Interviewer: The target is a NUDIX hydrolase from Streptomycetaceae: MSENEHEAKMARPRMAAGALFFDEADRVLLVEPSYKEYRDIPGGYVEEGESPREACVREVQEELGIAPHIGRLLVVDWAPNPGEGDKVLYLFDGGRLSADERRQIALQADELRGYDFYDADQVPDLTIPRLVRRITAGIQARTNGLTAYLEHGATPGTEA

The starting binder is a nanobody, numbered sequentially: EVQLLESGGGLVQPGGSLRLSCAASGFISRKARSSWVRQAPGKGPEWVSGIFLRSGDTYYADSVKGRFTISRDNSKNTLYLQMNSLRAEDTAVYYCAKIGGWDVDPDGGYYRGQGTLVTVSS

Folding the sequences together gives this model.
């Protein structure tokens, strides 16, 4: 097998990265993308030459107009779909945004229509099931000090 | 509201070529990815090719590399798939897909049109 043939068999997943942010009441930040009907977390694709954390920092700056500290990894989620093939998502702890940081939020208007902070029990009504599982796992990981590995937002072996 | 309309399918002999088009409205995210997905009779959907709007980087399934070329005309908001050296196994309904933002639900979290049929037969 030639070197080019061997490399052609290697997985080349896309990577994406986002962050959980909270207010002083530990409500979670959800944004409203202008291009879909459900809420999401801030984030985007990792570009060439970036780490997932660097992409998360850049995307938060682009989408929210702020530069908060982005902390540790909460979730790694293998989450492909038919429309784009293999993909791995990284979810970081953005922590609590200060009152000053919240006042400075300036949305990227062509991408986002709005944002708000929601109680965790509201999240299932605001977004898709896979993202609900991912956010829930991220909140749990933040609390327990661990990092969760997921597939499609769930611990492997729990999806039928 | 996202609307996607695929066109350009038809009957073609093995070794022939077709160019598929996808007219789109509502593509607004430069962080999103546009792609072609196909579904052969009796099979599940298969990702074929994708293009990132920001970087312009293109990606292909191994089964089509060197034969298919994805491209985009931003002025017409149109996605293309040039298919060369067609084979019987390329017979399928071809869909373009709009993947809004950086995550979608595999169970229906991406938008596609109704598809265009490509039949490769002698």
């Amino acid at each position: 097998m030639s070197e080019n043939e061997h490399e052609a068999k290697m997985a080349r997943p896309r990577m994406a990265a986002g962050a959980l942010f909270f207010d002083e009441a530990d409500r979670v930040l959800l944004v409203e993308p202008s291009y879909k009907e459900y809420r999401d977390i801030p984030g985007g694709y990792v570009e060439e030459g970036e780490s997932p954390r660097e992409a998360c920092v850049r995307e938060v700056q682009e989408e929210l107009g702020i530069a908060p500290h982005i902390g540790r990894l909460l979730v790694v989620d293998w989450a492909p779909n038919p429309g784009e093939g293999d993909k791995v998502l990284y979810l970081f702890d953005g922590g609590r945004l200060s009152a000053d940081e919240r006042r400075q939020i300036a949305l990227q208007a062509d991408e986002l229509r709005g944002y708000d902070f929601y109680d965790a029990d509201q999240v299932p009504d605001l977004t898709i099931p896979r993202l609900v599982r991912r956010i829930t796992a991220g909140i749990q990981a933040r609390t327990n000090g661990l990092t969760a590995y997921l597939e499609h937002g769930a611990t492997p072996g729990t999806e039928a | 509201e996202v609307q996607l309309l695929e066109s350009g399918g038809g009957l073609v002999q093995p070794g022939g070529s077709l160019r598929l088009s996808c007219a789109a409205s509502g593509f607004i995210s430069r962080k999103a990815r546009s792609s072609w997905v196909r579904q052969a009779p009796g099979k599940g959907p298969e990702w074929v090719s994708g293009i990132f709007l920001r970087s312009g980087d293109t990606y292909y399934a191994d089964s089509v590399k060197g034969r298919f070329t994805i491209s985009r005309d931003n002025s017409k908001n149109t996605l293309y798939l040039q298919m060369n050296s067609l084979r019987a196994e390329d017979t399928a309904v071809y869909y373009c897909a709009k993947i809004g933002g950086w995550d979608v639900d595999p169970d229906g979290g991406y938008y596609r049109g109704q598809g265009t049929l490509v039949t490769v037969s002698s």

What is the site like?

Designer: The target has a pocket lined by A16, G43, G44, Y45 and L89. Around it lie the P82–E84 loop, acidic E59, E62 and E63, and basic K36 and R130. All structures and outcomes here are computed, not measured.

Interviewer: What happens with S29L in CDR1 and R54K in CDR2?

Designer: Predicted affinity falls sharply. Originally, S29 touches target Y35 and hydrogen-bonds to E111, while binder R54 forms salt bridges with target E47 and E62. The variant has no reliable pose, so neither mutation can be singled out.

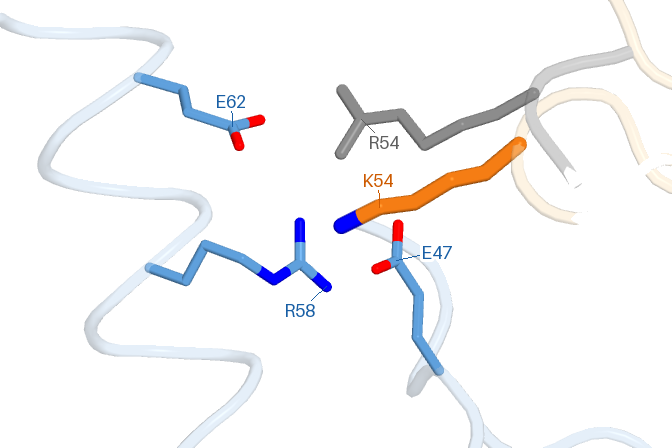
R54K overlaid on the earlier pose near target E47, R58 and E62, with the old side chain gray, the new orange and target residues blue. Each close-up shows one of several predicted models, with close polar atoms joined by dashes; the text counts only contacts that most of the models share.

Interviewer: And K31H in CDR1, with G100V, D105G and G108D in CDR3?

Designer: This design outperforms the start in silico and becomes the baseline. H31 trades salt bridges to target E59 and E63 for packing against G44 and Y45. V100 rests on target Y35, and G105 gives up contact with target I128. D108 reaches target Y38, I128 and R130, with a hydrogen bond to the tyrosine and a salt bridge to the arginine. Any of these mutations may contribute.

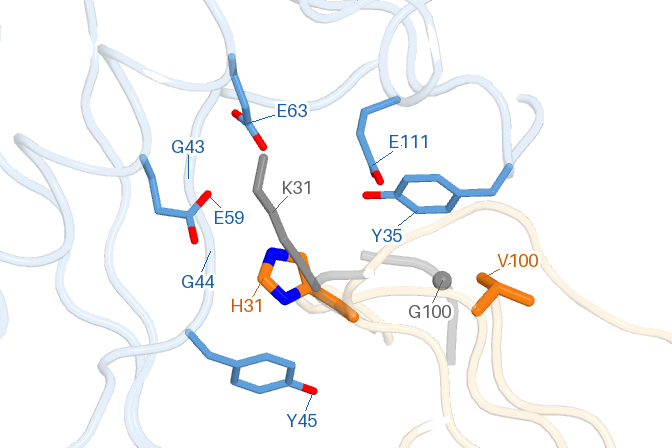
K31H and G100V with target Y35, G44, Y45, E59 and E63.

Interviewer: How about S29M, R33K, I99R and D103A?

Designer: A large predicted loss, with no dependable pose. In the baseline, R33 pairs with target E84, I99 lies against target G83, and D103 bridges to target R130 and R134. Removing an acid and adding a base may suit this basic patch poorly.

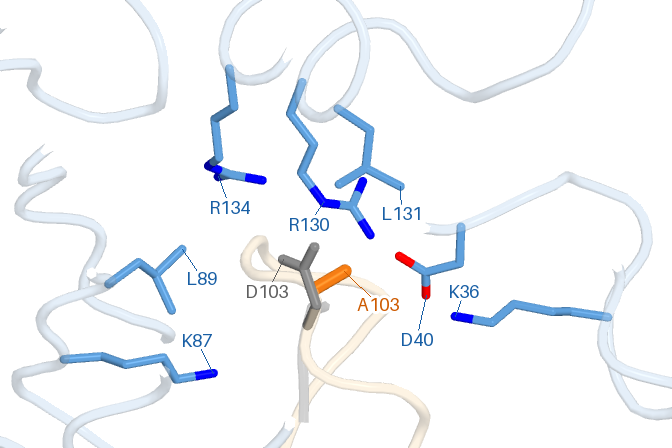
D103A with target K36, D40, R130 and R134.

Interviewer: What does D108V do alone?

Designer: Predicted affinity falls. Valine still packs against target Y38 and I128, but cannot hydrogen-bond to Y38 or pair with R130. That suggests the aspartate's polar contacts matter.

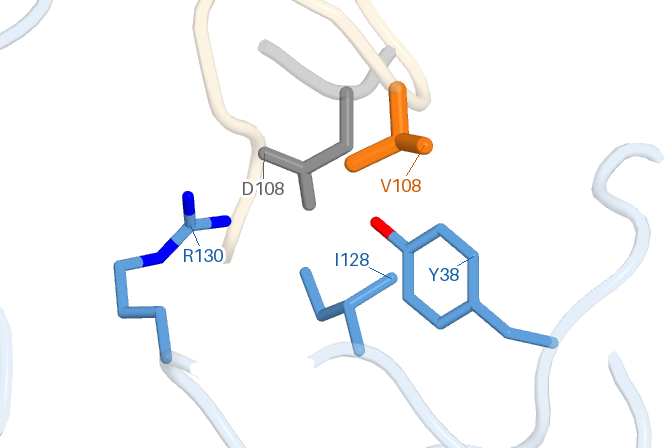
D108V with target Y38, I128 and R130.

Interviewer: And D108R with Y110I, also in CDR3?

Designer: It is far inferior by the score. R108 finds target E37 but loses the bonds to Y38 and R130. I110 touches target N81, whereas tyrosine covers P82 and G83. Both the charge reversal and the missing ring may cost something.

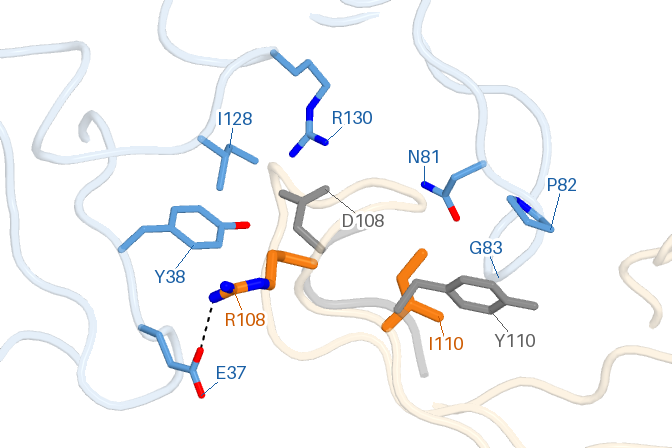
D108R and Y110I with target E37, Y38, N81, P82 and R130.

Interviewer: What about I28N in CDR1?

Designer: Predicted affinity is essentially unchanged, and the baseline keeps I28. Isoleucine only grazes target D110 and asparagine has no lasting partner, so little seems at stake.

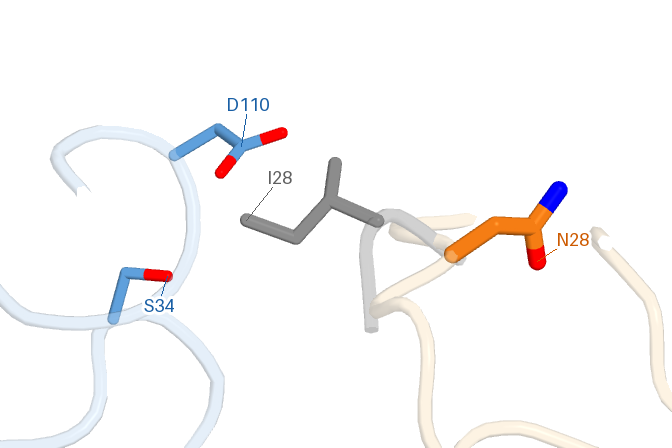
I28N with target S34 and D110.

Interviewer: And R54K by itself?

Designer: It is about level in silico, so R54 stays. Lysine loses the salt bridge that arginine makes here with target E111, apparently a dispensable one. This casts suspicion on S29L in the first design, although the background differs.

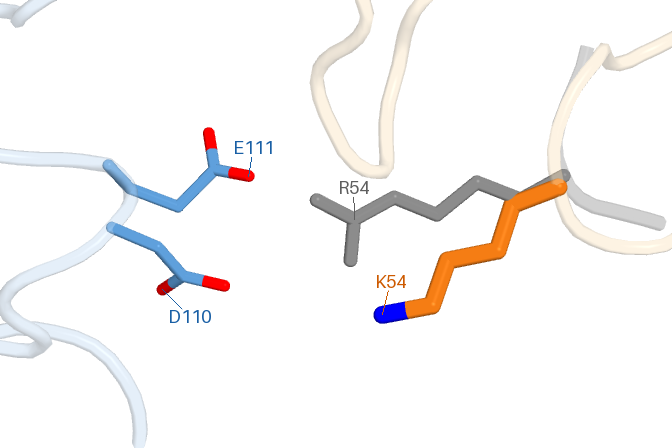
R54K with target D110 and E111.

Interviewer: How does V104S in CDR3 fare?

Designer: Predicted affinity rises, and S104 joins the baseline. Valine only brushes the target, while serine's backbone hydrogen-bonds to target N81 and K87. The smaller side chain may let the loop settle closer. Binder H31 also gains hydrogen bonds to target G43 and E63.

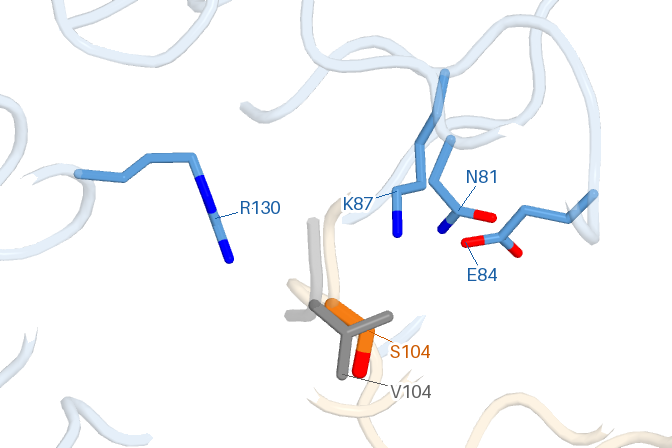
V104S with target N81, E84, K87 and R130.

Interviewer: What about W102H in the same loop?

Designer: It underperforms heavily in silico. Tryptophan fills the target pocket and hydrogen-bonds to the G43 backbone. Histidine keeps some packing but loses that bond and contact with target A17, I41 and L89. Its ring is probably too small.

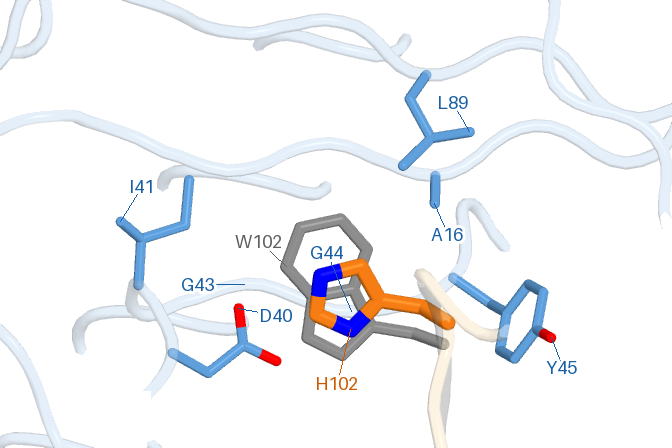
W102H with target A16, I41, G43, Y45 and L89.

Interviewer: And S35D, Y59T, I99W and S104Y together?

Designer: Predicted affinity drops steeply. D35 loses serine's hydrogen bond to the target G83 backbone, and W99 loses isoleucine's packing there. New hydrogen bonds, from T59 to target G83 and from Y104 to target Y45 and E84, do not compensate. The added bulk and charge may fit this loop poorly.

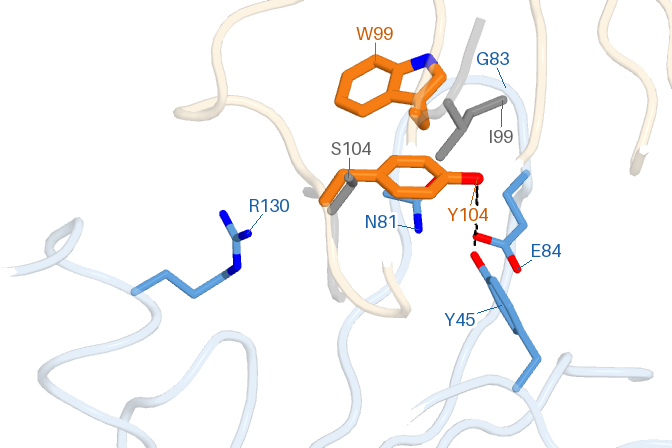
S104Y and I99W with target Y45, N81, G83 and E84.

Interviewer: What comes of S29L, I99S, W102K and D103E?

Designer: A large predicted loss, and the complex cannot be placed with confidence. The baseline residues contact target Y35, G83, the pocket and K36, respectively. Putting charged lysine in a largely nonpolar pocket is a plausible cause, though not an isolated one.

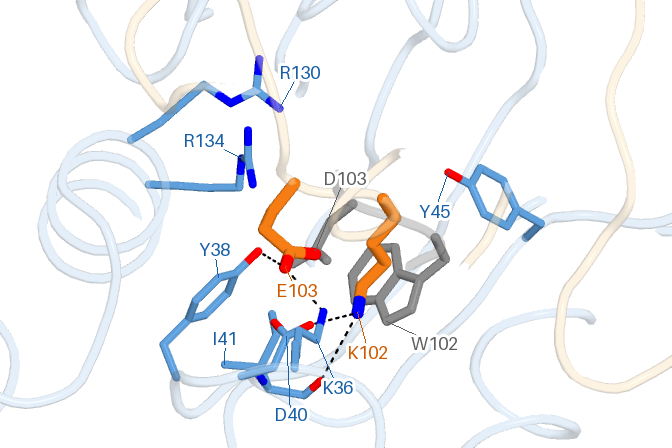
W102K and D103E with target K36, D40, I41, Y45 and R130.

Interviewer: And S29H with W102S?

Designer: This design is far inferior by the score and has no trustworthy pose. Serine cannot span the pocket as tryptophan does, and histidine may disturb the contact with target Y35.

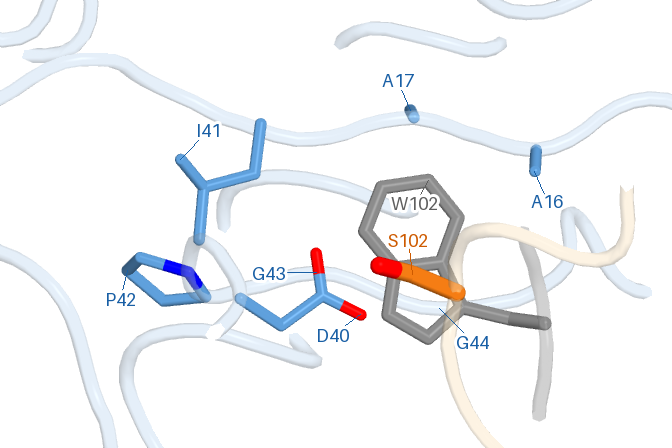
W102S with target A16, A17, I41, G43 and G44.

Interviewer: How about F52L, R54E, S104V and D108E?

Designer: Predicted affinity falls a long way. L52 leaves target Y45, E54 loses salt bridges to target D110 and E111, and V104 gives up the backbone bonds. E108 keeps its packing but not the bonds to target Y38 and R130, hinting that length matters as well as charge.

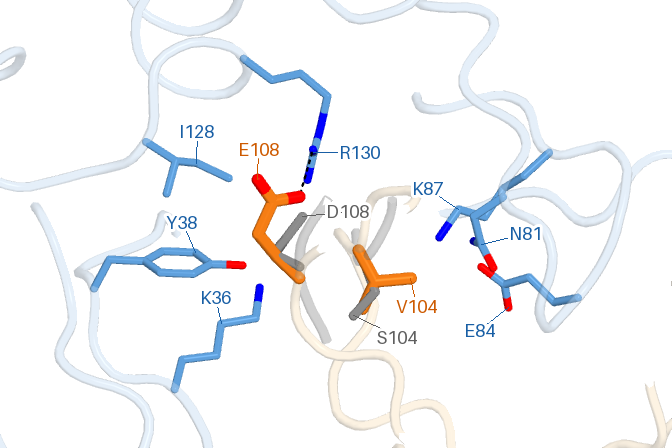
D108E and S104V with target Y38, N81, K87 and R130.

Interviewer: What does Y110G do?

Designer: It underperforms severely in silico. Tyrosine lies against target P82 and G83, and glycine holds neither. Aromatic rings pack well on proline, so the missing surface is a likely cause, perhaps along with a floppier CDR3.

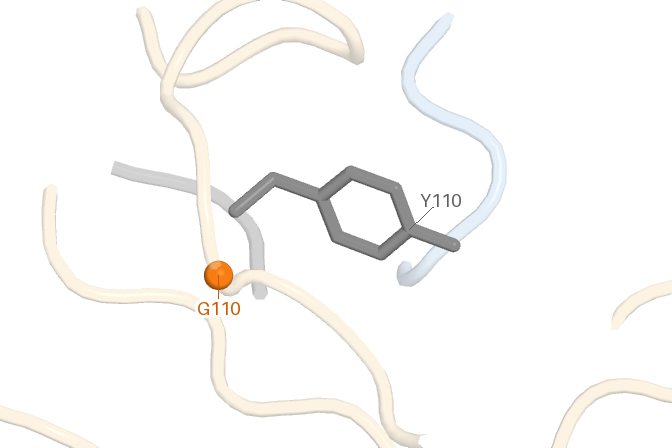
Y110G, with the old binder overlaid on the new pose and no target residue near enough to draw.

Interviewer: And R33I with S34E in CDR1?

Designer: A predicted gain, and both enter the baseline. Isoleucine keeps the packing on target Y45 and forfeits a salt bridge to E84, but removes a positive charge beside target R14. Relieving that repulsion may help. Binder position 34 has no steady contact before or after, though an indirect effect is possible.

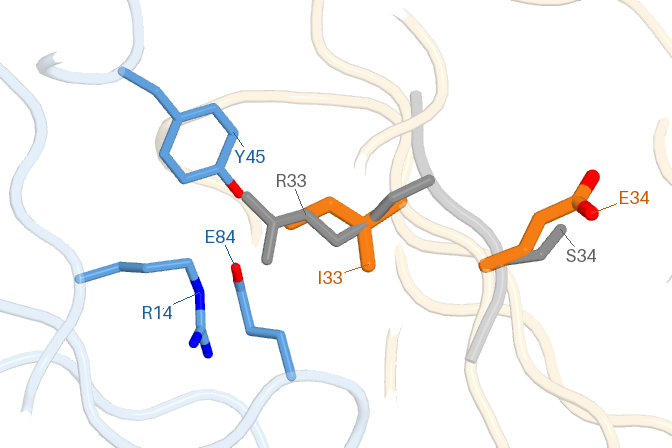
R33I and S34E with target R14, Y45 and E84.

Interviewer: What about Y59V in CDR2 and Y111H in CDR3?

Designer: Predicted affinity falls sharply. Y59 packs against target R14, which valine scarcely reaches, and neither residue at binder position 111 has a lasting target contact. The contacts do not fully explain so large a loss.

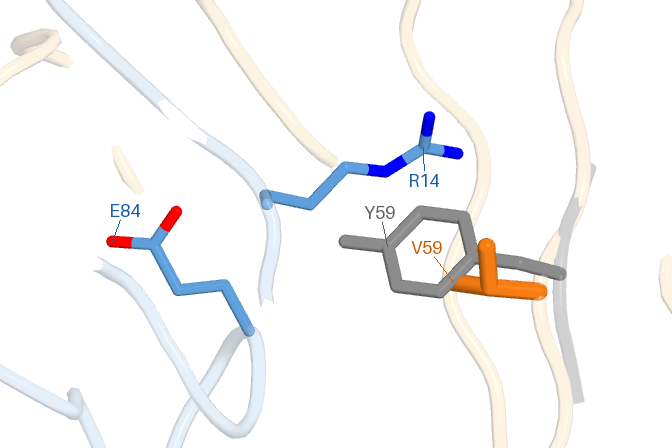
Y59V with target R14 and E84.

Interviewer: And R54Y with Y110R?

Designer: It is inferior by the score. In this baseline R54 pairs with target E47, E59 and E62, while binder Y110 covers target P82 and G83. Neither replacement holds a contact. The earlier single mutations point toward Y110R, but R54 now has different partners.

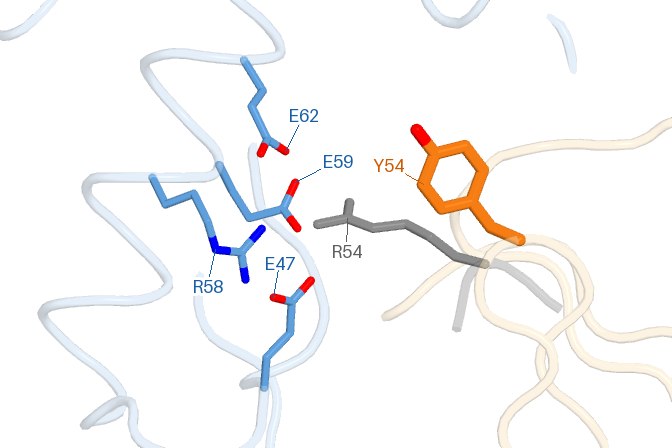
R54Y with target E47, R58, E59 and E62.

Interviewer: Which design is best overall?

Designer: The one carrying K31H, R33I, S34E, G100V, V104S, D105G and G108D. It far outperforms the start in silico, with a confidently predicted interface: EVQLLESGGGLVQPGGSLRLSCAASGFISRHAIESWVRQAPGKGPEWVSGIFLRSGDTYYADSVKGRFTISRDNSKNTLYLQMNSLRAEDTAVYYCAKIVGWDSGPDDGYYRGQGTLVTVSS

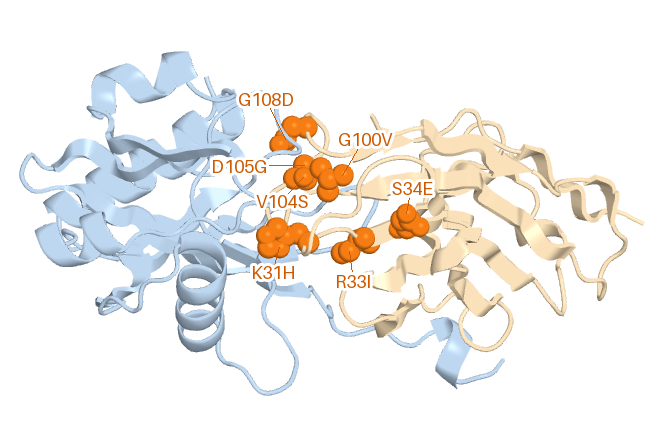
The final complex, with the target pale blue, the binder pale orange and side chains that differ from the start as orange spheres.

Interviewer: What does this target want from a binder?

Designer: The predictions favor an interface carried by CDR3. Single mutations support tryptophan at 102 to fill the pocket, a small serine at 104 beside target N81 and K87, aspartate at 108 for target Y38 and R130, and tyrosine at 110 against target P82 and G83.

Combined mutations give weaker support to binder H31, I33 and F52 around target Y45, binder V100 on target Y35, binder S35 and I99 at target G83, and binder Y59 against target R14. Binder positions 28 and 54 each tolerate the single mutation tried.

The predictions argue against shrinking binder W102 or Y110 and against replacing D108. Less certainly, they discourage enlarging binder S29 or placing positive charge near target R14 and R130.